Mutating a minibinder against a DEAD/DEAH box helicase from Bacillales

Target sequence: MYGYKTKYNTCPIFVTYHKHDEVESSINYGDEFLSSSIFKWYTRSNRTLRSEEVKKIIAAVENDINIHIFVKKDDDEGGDFYYLGEANPDQASVEQTLMQGKDNKEVPVVCMDIILKAPVEQKLYHYIKASI

Starting binder sequence: SPLRDYELLGVNLAILLRDPTKKEREAAKQSILKLLNRGDDEFISLVEAIAETFQNEADDLGEDDPYEKRRKRRYKAASKALNEALAEYRRQNQ

Here is the predicted structure of the unmutated complex.
Amino acid sequence: MYGYKTKYNTCPIFVTYHKHDEVESSINYGDEFLSSSIFKWYTRSNRTLRSEEVKKIIAAVENDINIHIFVKKDDDEGGDFYYLGEANPDQASVEQTLMQGKDNKEVPVVCMDIILKAPVEQKLYHYIKASI
Amino acid sequence: SPLRDYELLGVNLAILLRDPTKKEREAAKQSILKLLNRGDDEFISLVEAIAETFQNEADDLGEDDPYEKRRKRRYKAASKALNEALAEYRRQNQ
């Protein structure tokens, strides 16, 4: 389950950590914790550094946009969203890159490190990371 | 605490997305309304943004695949429930 939208002064981001897909080799570049305070995050497909959606997120601090992270452990329809708190983008980490799309064709995406204002509690952090 | 209210929001969002019964849906809406009544302007704006996020997810899903079709329906229903809670909140605070 994915989704994000900047509206007013807020941007909720919803992520499914472990994605269920037998054919998606692109899952290898999915969103992941780099630490309990740093979450590497990828935009939707067909986004570049020039995309208005991406520009808004990159400039969140400058524009007083509060980013909120909600994570499901997996693509289970019955699973809970865990609120990870408020976060800011690390502008130095922003990178235009490629993700494998449909038919093994690469499509442009942007990735960045999202810095949580408070670290994820250790039990929850390890629970989310643990394989299904 | 404010952190607990965000956590409770997440719980009720998950309920709204899992094909709730009419009773479960109404209970989740009432829980979110209580959170809105306790929340500051940022919390209210967040709920508004989440409703739009779920609608945008629904709009991006197709109807060709049964899995996508079911997710589309669920996102639309969850967004509608959030907007109903927001509308009730606004009515109470006029």

The target came from a Bacillales DNA/RNA helicase of the DEAD/DEAH box family. Its site consisted of strands bearing Pro12, Phe14, His68, Phe70 and Tyr83, bordered by loops with basic Lys5 and Lys7 and acidic Asp75, Glu77 and Asp80. The 94-residue binder met it with helices 1, 3 and 4. All structures and changes in binding described here were computed, not measured. Each mutant was built on and compared with the reference, the best design up to then, initially the starting binder.

Mutant 1. After p.Tyr6Ser/p.Ala49Gln, the binder was predicted to bind far more loosely. In helix 1, Tyr6 had rested against target His68 and Tyr83; in helix 3, Ala49 had met target Pro12. The mutant could not be placed reliably, so lost aromatic contact and crowding at the proline were only possible causes.

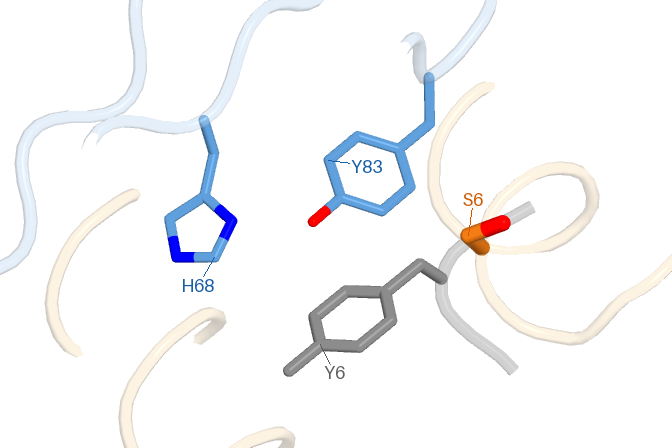
Binder p.Tyr6Ser near target His68 and Tyr83, with the old side chain gray, the new one orange and target residues blue. Only one of the repeated predictions is pictured each time, with dashes for its possible hydrogen bonds; only those that persist from model to model count as bonds in the text.

Mutant 2. The modeled complex suggested that p.Tyr6Glu/p.Ser45Pro greatly loosened binding. Glu6 still reached target Tyr83 but not His68. Pro45 leaned on target Tyr8, though proline lacks the amide hydrogen that a helix needs and may have strained helix 3.

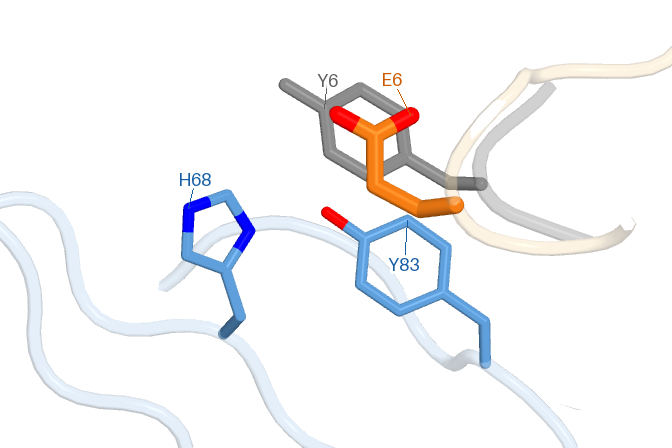
Binder p.Tyr6Glu with target His68 and Tyr83.

Mutant 3. The predicted consequence of p.Phe54His/p.Arg74Ile was weakened binding. His54 in helix 3 kept the contact with target Phe14 and added Met1, but put a polar ring among greasy neighbors. In helix 4, Ile74 gave up the arginine's salt bridge to target Glu77. Either could have been costly.

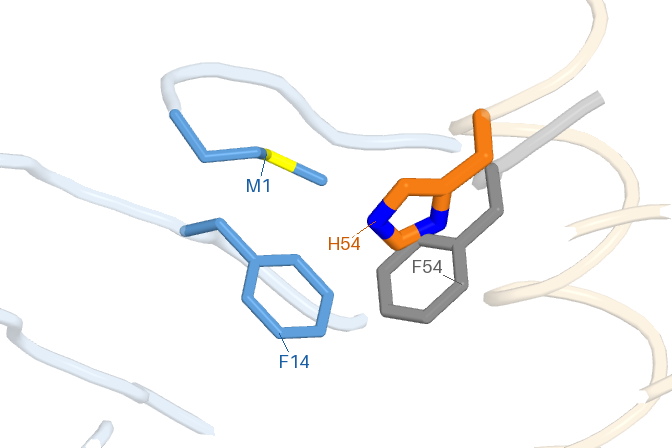
Binder p.Phe54His with target Met1 and Phe14.

Mutant 4. Set against the reference, p.Glu42Phe/p.Arg74Met was computed to bind more weakly. Glu42 in helix 3 had hydrogen-bonded to target Asn66 and His68, whereas phenylalanine merely lay against Asn9. Uncharged Met74 only grazed target Glu77. Both mutations thus removed polar pairings.

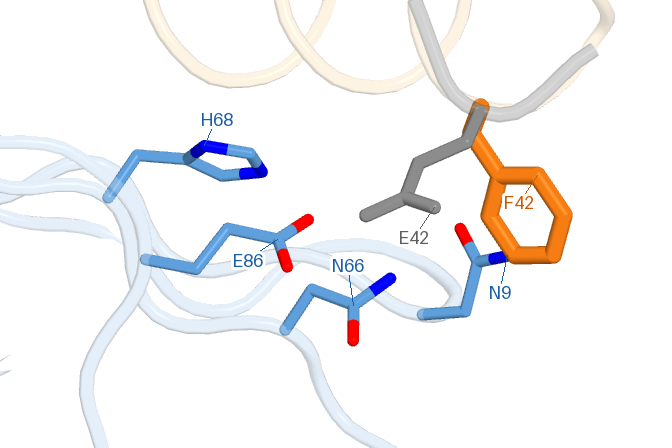
Binder p.Glu42Phe with target Asn9, Asn66, His68 and Glu86.

Mutant 5. Evaluating p.Leu46Gln/p.Tyr67His gave a much looser predicted binder. Leu46 in helix 3 had covered target Pro12 and His68, and Tyr67 in helix 4 had hydrogen-bonded to target Asp75. No dependable binding mode emerged, though burying a polar amide in place of leucine was a plausible liability.

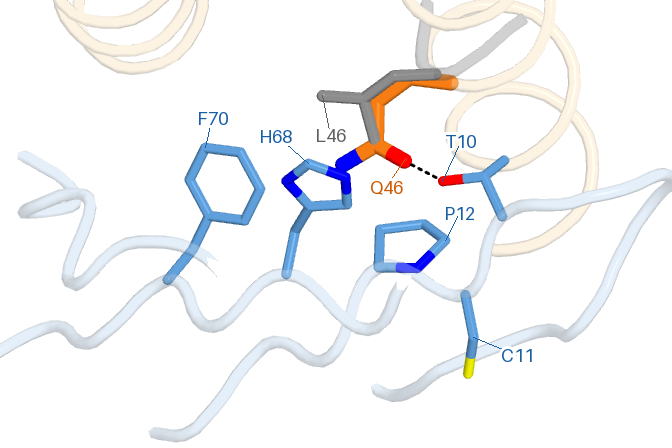
Binder p.Leu46Gln with target Thr10, Cys11, Pro12, His68 and Phe70.

Mutant 6. With p.Glu48Thr/p.Tyr67Val, expected binding became much looser. Thr48 in helix 3 preserved the contact with target Tyr8, but Val67 could not hydrogen-bond to target Asp75 and only brushed Val23. Both new residues were β-branched, a shape that helices tend to accommodate poorly.

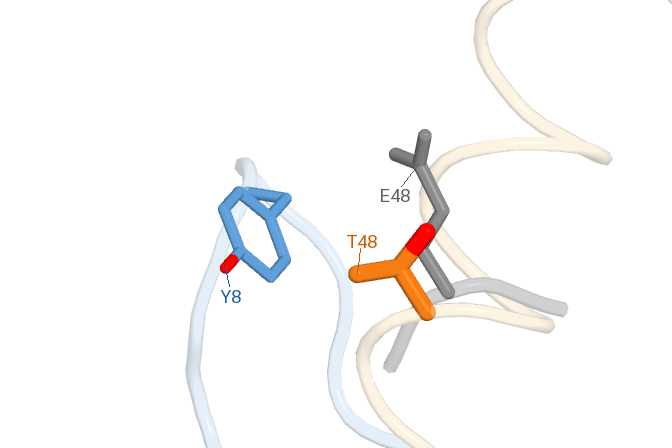
Binder p.Glu48Thr with target Tyr8.

Mutant 7. Modeling indicated that p.Leu17Ile/p.Ile50Leu loosened binding. Ile17 in helix 1 held target Phe81 but lost Met1. Ile50 in helix 3 had spanned target Pro12, Phe14 and Phe70, while leucine reached only Pro12. As both swaps were between isomers, shape probably mattered beyond hydrophobicity.

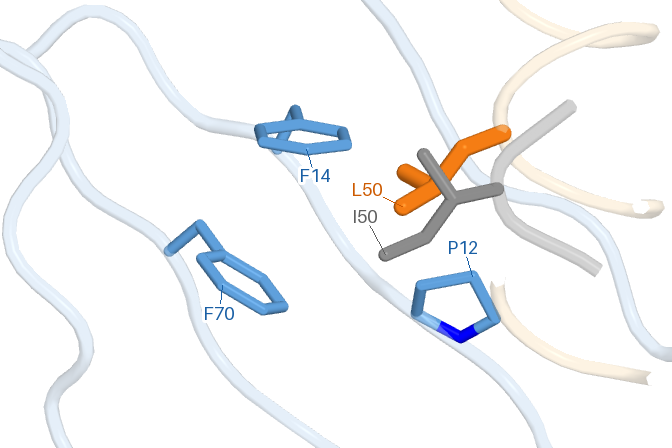
Binder p.Ile50Leu with target Pro12, Phe14 and Phe70.

Mutant 8. The computed consequence of p.Leu13Ala/p.Glu57Gln was greatly strengthened binding. Ala13 in helix 1 no longer touched target Phe14. In helix 3, Gln57 exchanged a salt bridge with target Arg44 for a hydrogen bond, met Met1 and bonded to the Tyr2 backbone; an amide can donate hydrogen bonds where a carboxylate cannot. Binder Ala14 also gained target Phe81, and binder Arg18 the target's Gly79 backbone, perhaps because the smaller Ala13 let helix 1 settle. Neither mutation could be credited alone, and both entered the new reference.

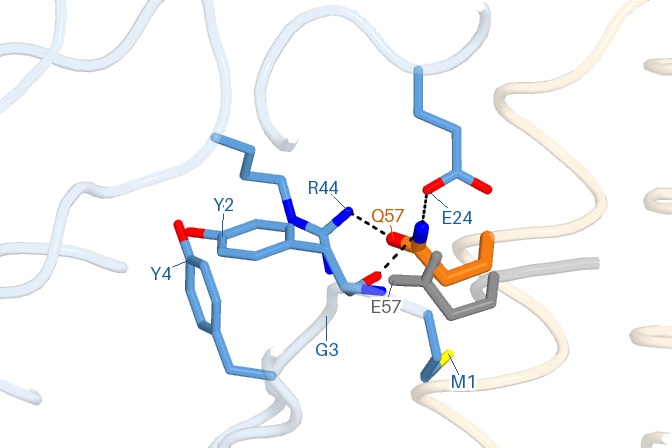
Binder p.Glu57Gln with target Met1, Tyr2, Gly3, Tyr4, Glu24 and Arg44.

Mutant 9. Relative to this reference, p.Arg18Gln/p.Gln57Met was far weaker in the prediction. Gln18, in the loop after helix 1, kept a hydrogen bond to the target's Gly79 backbone but lost the Gly78 bond and Asp80 salt bridge. Met57 lay along target Met1, Tyr2 and Gly3 without glutamine's hydrogen bonds.

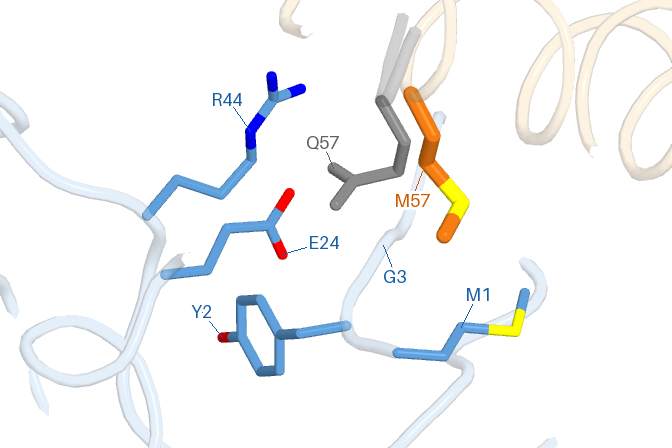
Binder p.Gln57Met with target Met1, Tyr2, Gly3, Glu24 and Arg44.

Mutant 10. Testing p.Glu52Asp/p.Gln57Tyr gave a tighter predicted binder. The shorter Asp52 in helix 3 kept the salt bridge to target Lys7 but lost Lys5. Tyr57 rested on target Met1, also without glutamine's hydrogen bonds, so these were apparently dispensable. Binder Glu42 shifted toward target Asn9 and Thr10, away from the like-charged Glu86. That relief may have helped, since the mutated residues' own contacts did not explain the gain. Both mutations were carried into the reference.

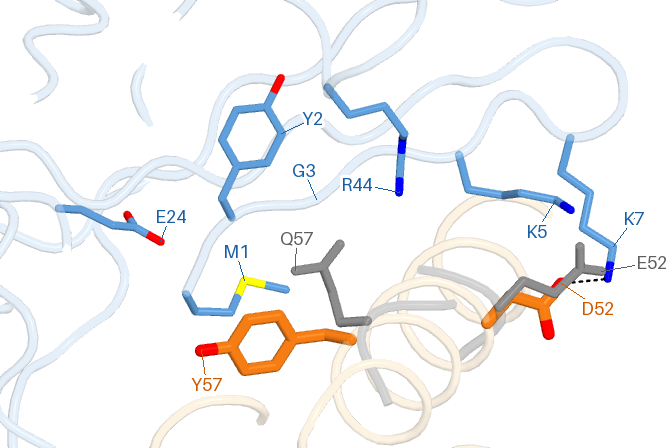
Binder p.Gln57Tyr/p.Glu52Asp with target Met1, Tyr2, Gly3, Lys5, Lys7, Glu24 and Arg44.

Mutant 11. After p.Glu48Asp/p.Phe54Ala, the binder was expected to bind more loosely. Asp48 gained a salt bridge to target Lys7 and a hydrogen bond to Tyr8. Ala54, however, was too small to reach target Met1, Phe14 and Phe81, and the missing ring probably outweighed those gains.

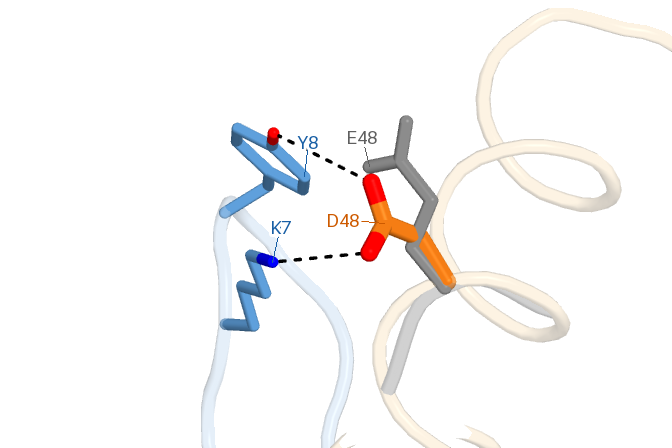
Binder p.Glu48Asp with target Lys7 and Tyr8.

Mutant 12. The model suggested that p.Leu46Glu/p.Arg74Val sharply loosened binding. As in mutant 5, a polar replacement for Leu46 came with no trustworthy placement of the binder. A carboxylate presumably suited target Pro12 poorly, though valine also could not reproduce the salt bridge to target Glu77.

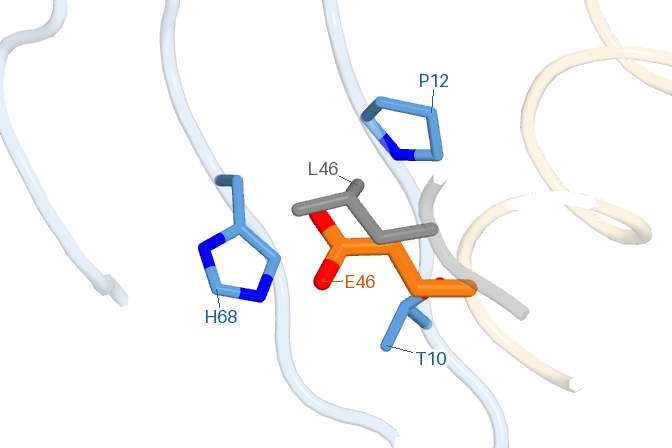
Binder p.Leu46Glu with target Thr10, Pro12 and His68.

Mutant 13. The modeled effect of p.Phe54Tyr/p.Arg71Gly was weakened binding. Tyr54 retained target Met1, Phe14 and Phe81 but brought a hydroxyl into their nonpolar patch. Gly71 lost the salt bridge to target Asp75 and may have made helix 4 more flexible. Binder Glu42 also returned toward target Glu86.

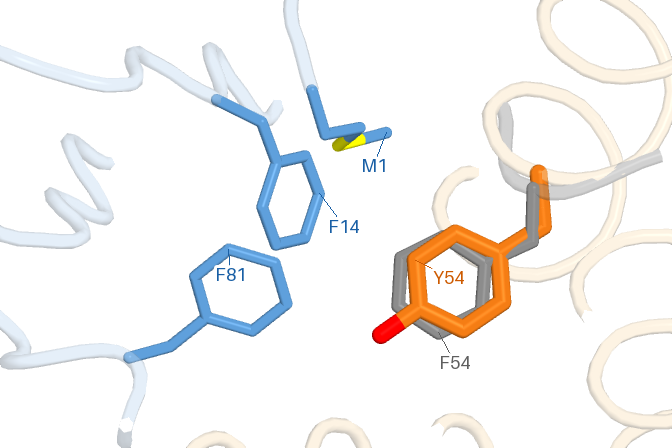
Binder p.Phe54Tyr with target Met1, Phe14 and Phe81.

Mutant 14. Compared with the reference, p.Ala14Val/p.Ser45Gly was predicted to be much weaker. Val14 still met target Phe81, while binder Phe54 lost it, hinting at crowding. Gly45, like the serine, only skimmed the target but could have destabilized helix 3. These modest contact changes did not fully explain the drop.

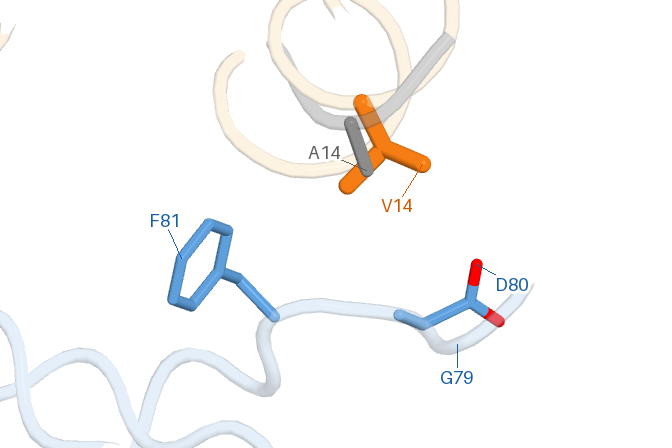
Binder p.Ala14Val with target Gly79, Asp80 and Phe81.

Mutant 15. Evaluating p.Gly10Ala/p.Arg71Glu gave a binder predicted to be about as tight as the reference, which was retained. The added methyl of Ala10 in helix 1 reached target Phe70 and Phe81, while Glu71 lost the salt bridge to target Asp75. The effects may have canceled, or both may have been small.

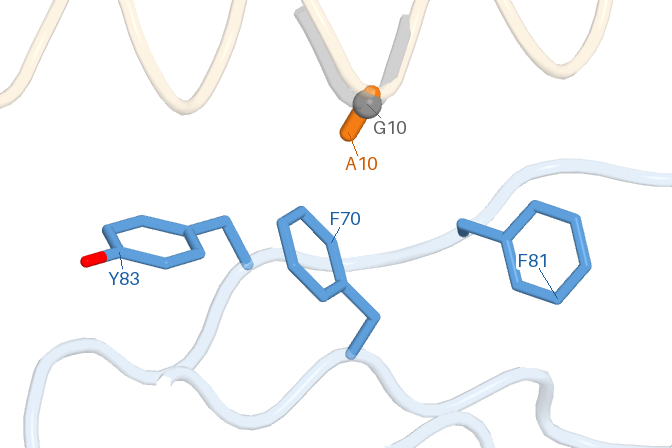
Binder p.Gly10Ala with target Phe70, Phe81 and Tyr83.

Mutant 16. Following p.Glu48Phe/p.Phe54Arg, the binder likely bound far more loosely in the model. Phe48 found target Tyr4 and Tyr8, but Arg54 hardly engaged target Phe14 or Phe81, and the whole binder shifted. A charge in that hydrophobic patch was a plausible cause.

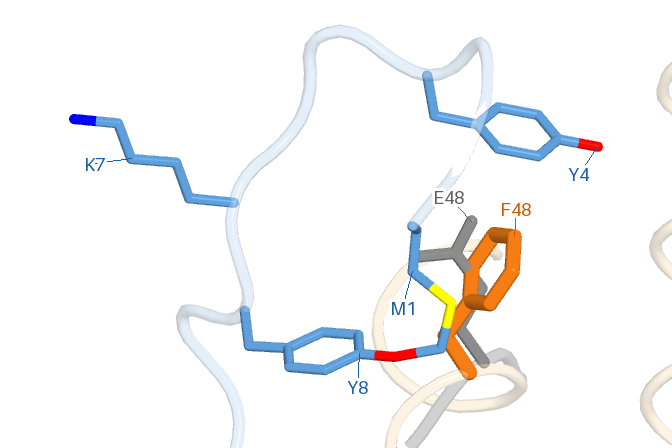
Binder p.Glu48Phe with target Met1, Tyr4, Lys7 and Tyr8.

Mutant 17. The computed complex suggested that p.Arg18Lys/p.Arg71Tyr loosened binding. Lys18 reproduced the arginine's contacts with target Gly78 and Asp80, while Tyr71 traded the salt bridge with target Asp75 for a bond to its backbone. Binder Glu42 left target Thr10 and neared Glu86. No single cause stood out.

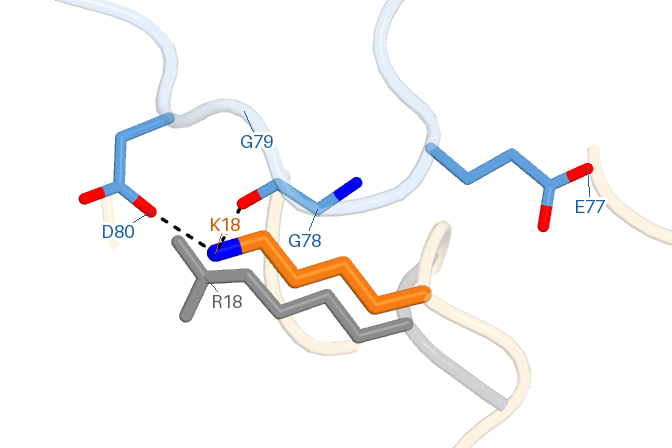
Binder p.Arg18Lys with target Glu77, Gly78, Gly79 and Asp80.

Mutant 18. The predicted consequence of p.Glu48Asp/p.Arg70Phe was roughly preserved binding, and the reference stayed. Asp48 again bonded to target Lys7 and Tyr8, possibly offsetting the salt bridge to target Glu77 that Phe70 lost in helix 4. This tolerance of Asp48 pointed to p.Phe54Ala as the liability in mutant 11.

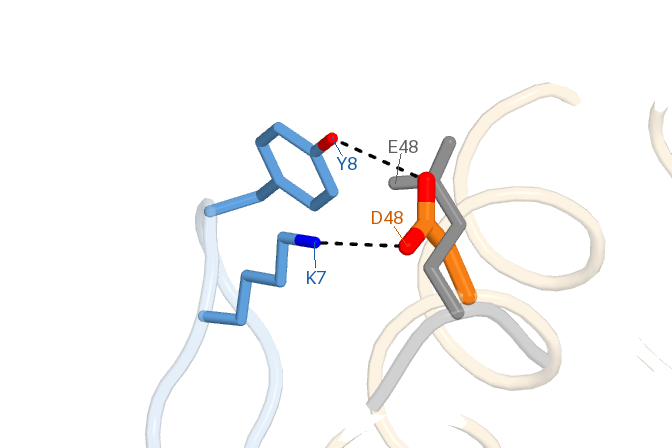
Binder p.Glu48Asp with target Lys7 and Tyr8.

Mutant 19. Against the reference, p.Glu48Gly/p.Arg71Lys was computed to be weaker. Lys71 maintained the salt bridge to target Asp75, whereas Gly48 lost most of its contact with target Lys7. Glycine may also have destabilized helix 3, though its effect was not isolated.

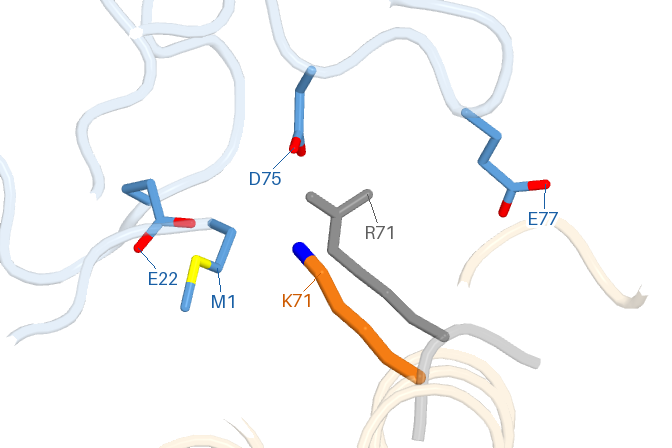
Binder p.Arg71Lys with target Met1, Glu22, Asp75 and Glu77.

The best design overall was mutant 10, carrying p.Leu13Ala/p.Glu52Asp/p.Gln57Tyr. It was predicted to bind far more tightly than the starting binder, with a confidently modeled interface.

Final binder sequence: SPLRDYELLGVNAAILLRDPTKKEREAAKQSILKLLNRGDDEFISLVEAIADTFQNYADDLGEDDPYEKRRKRRYKAASKALNEALAEYRRQNQ

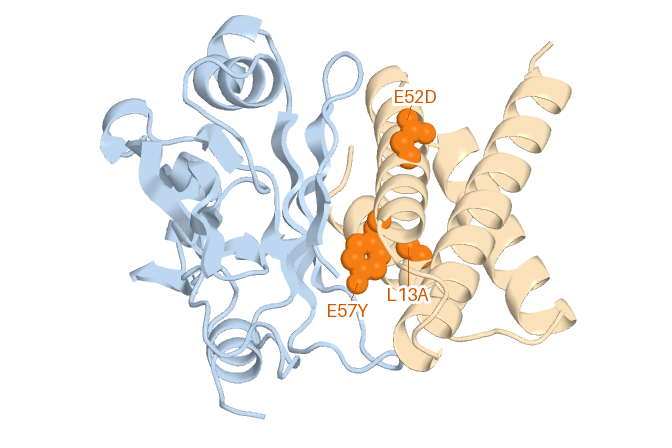
The final complex, with the target pale blue, the binder pale orange and side chains that differ from the start shown as orange spheres.

Because mutations came in pairs, the preferences of individual positions remained inferences. At the center, the predictions favored closely fitted nonpolar binder residues: Leu46 and Ala49 on target Pro12, Ile50 across target Pro12, Phe14 and Phe70, and Phe54 among target Met1, Phe14 and Phe81. In helix 1 they favored aromatic Tyr6 against target His68 and Tyr83, and small alanines at 13 and 14. At binder position 57, beside target Met1, uncharged glutamine and tyrosine accompanied gains, although methionine did not.

Around the rim, the predictions favored complementary polar groups: binder Arg18 at target Gly78 and Asp80, binder Arg74 at target Glu77, binder Asp52 at target Lys7, and binder Glu42 bonded to target Thr10 and His68, clear of Glu86. The salt bridges from binder positions 70 and 71 looked more negotiable. The changes to avoid, by these predictions, were polar side chains at binder position 46, replacing Tyr6 or Phe54, removing the charge at 74, and putting glycine or proline into the contacting helices.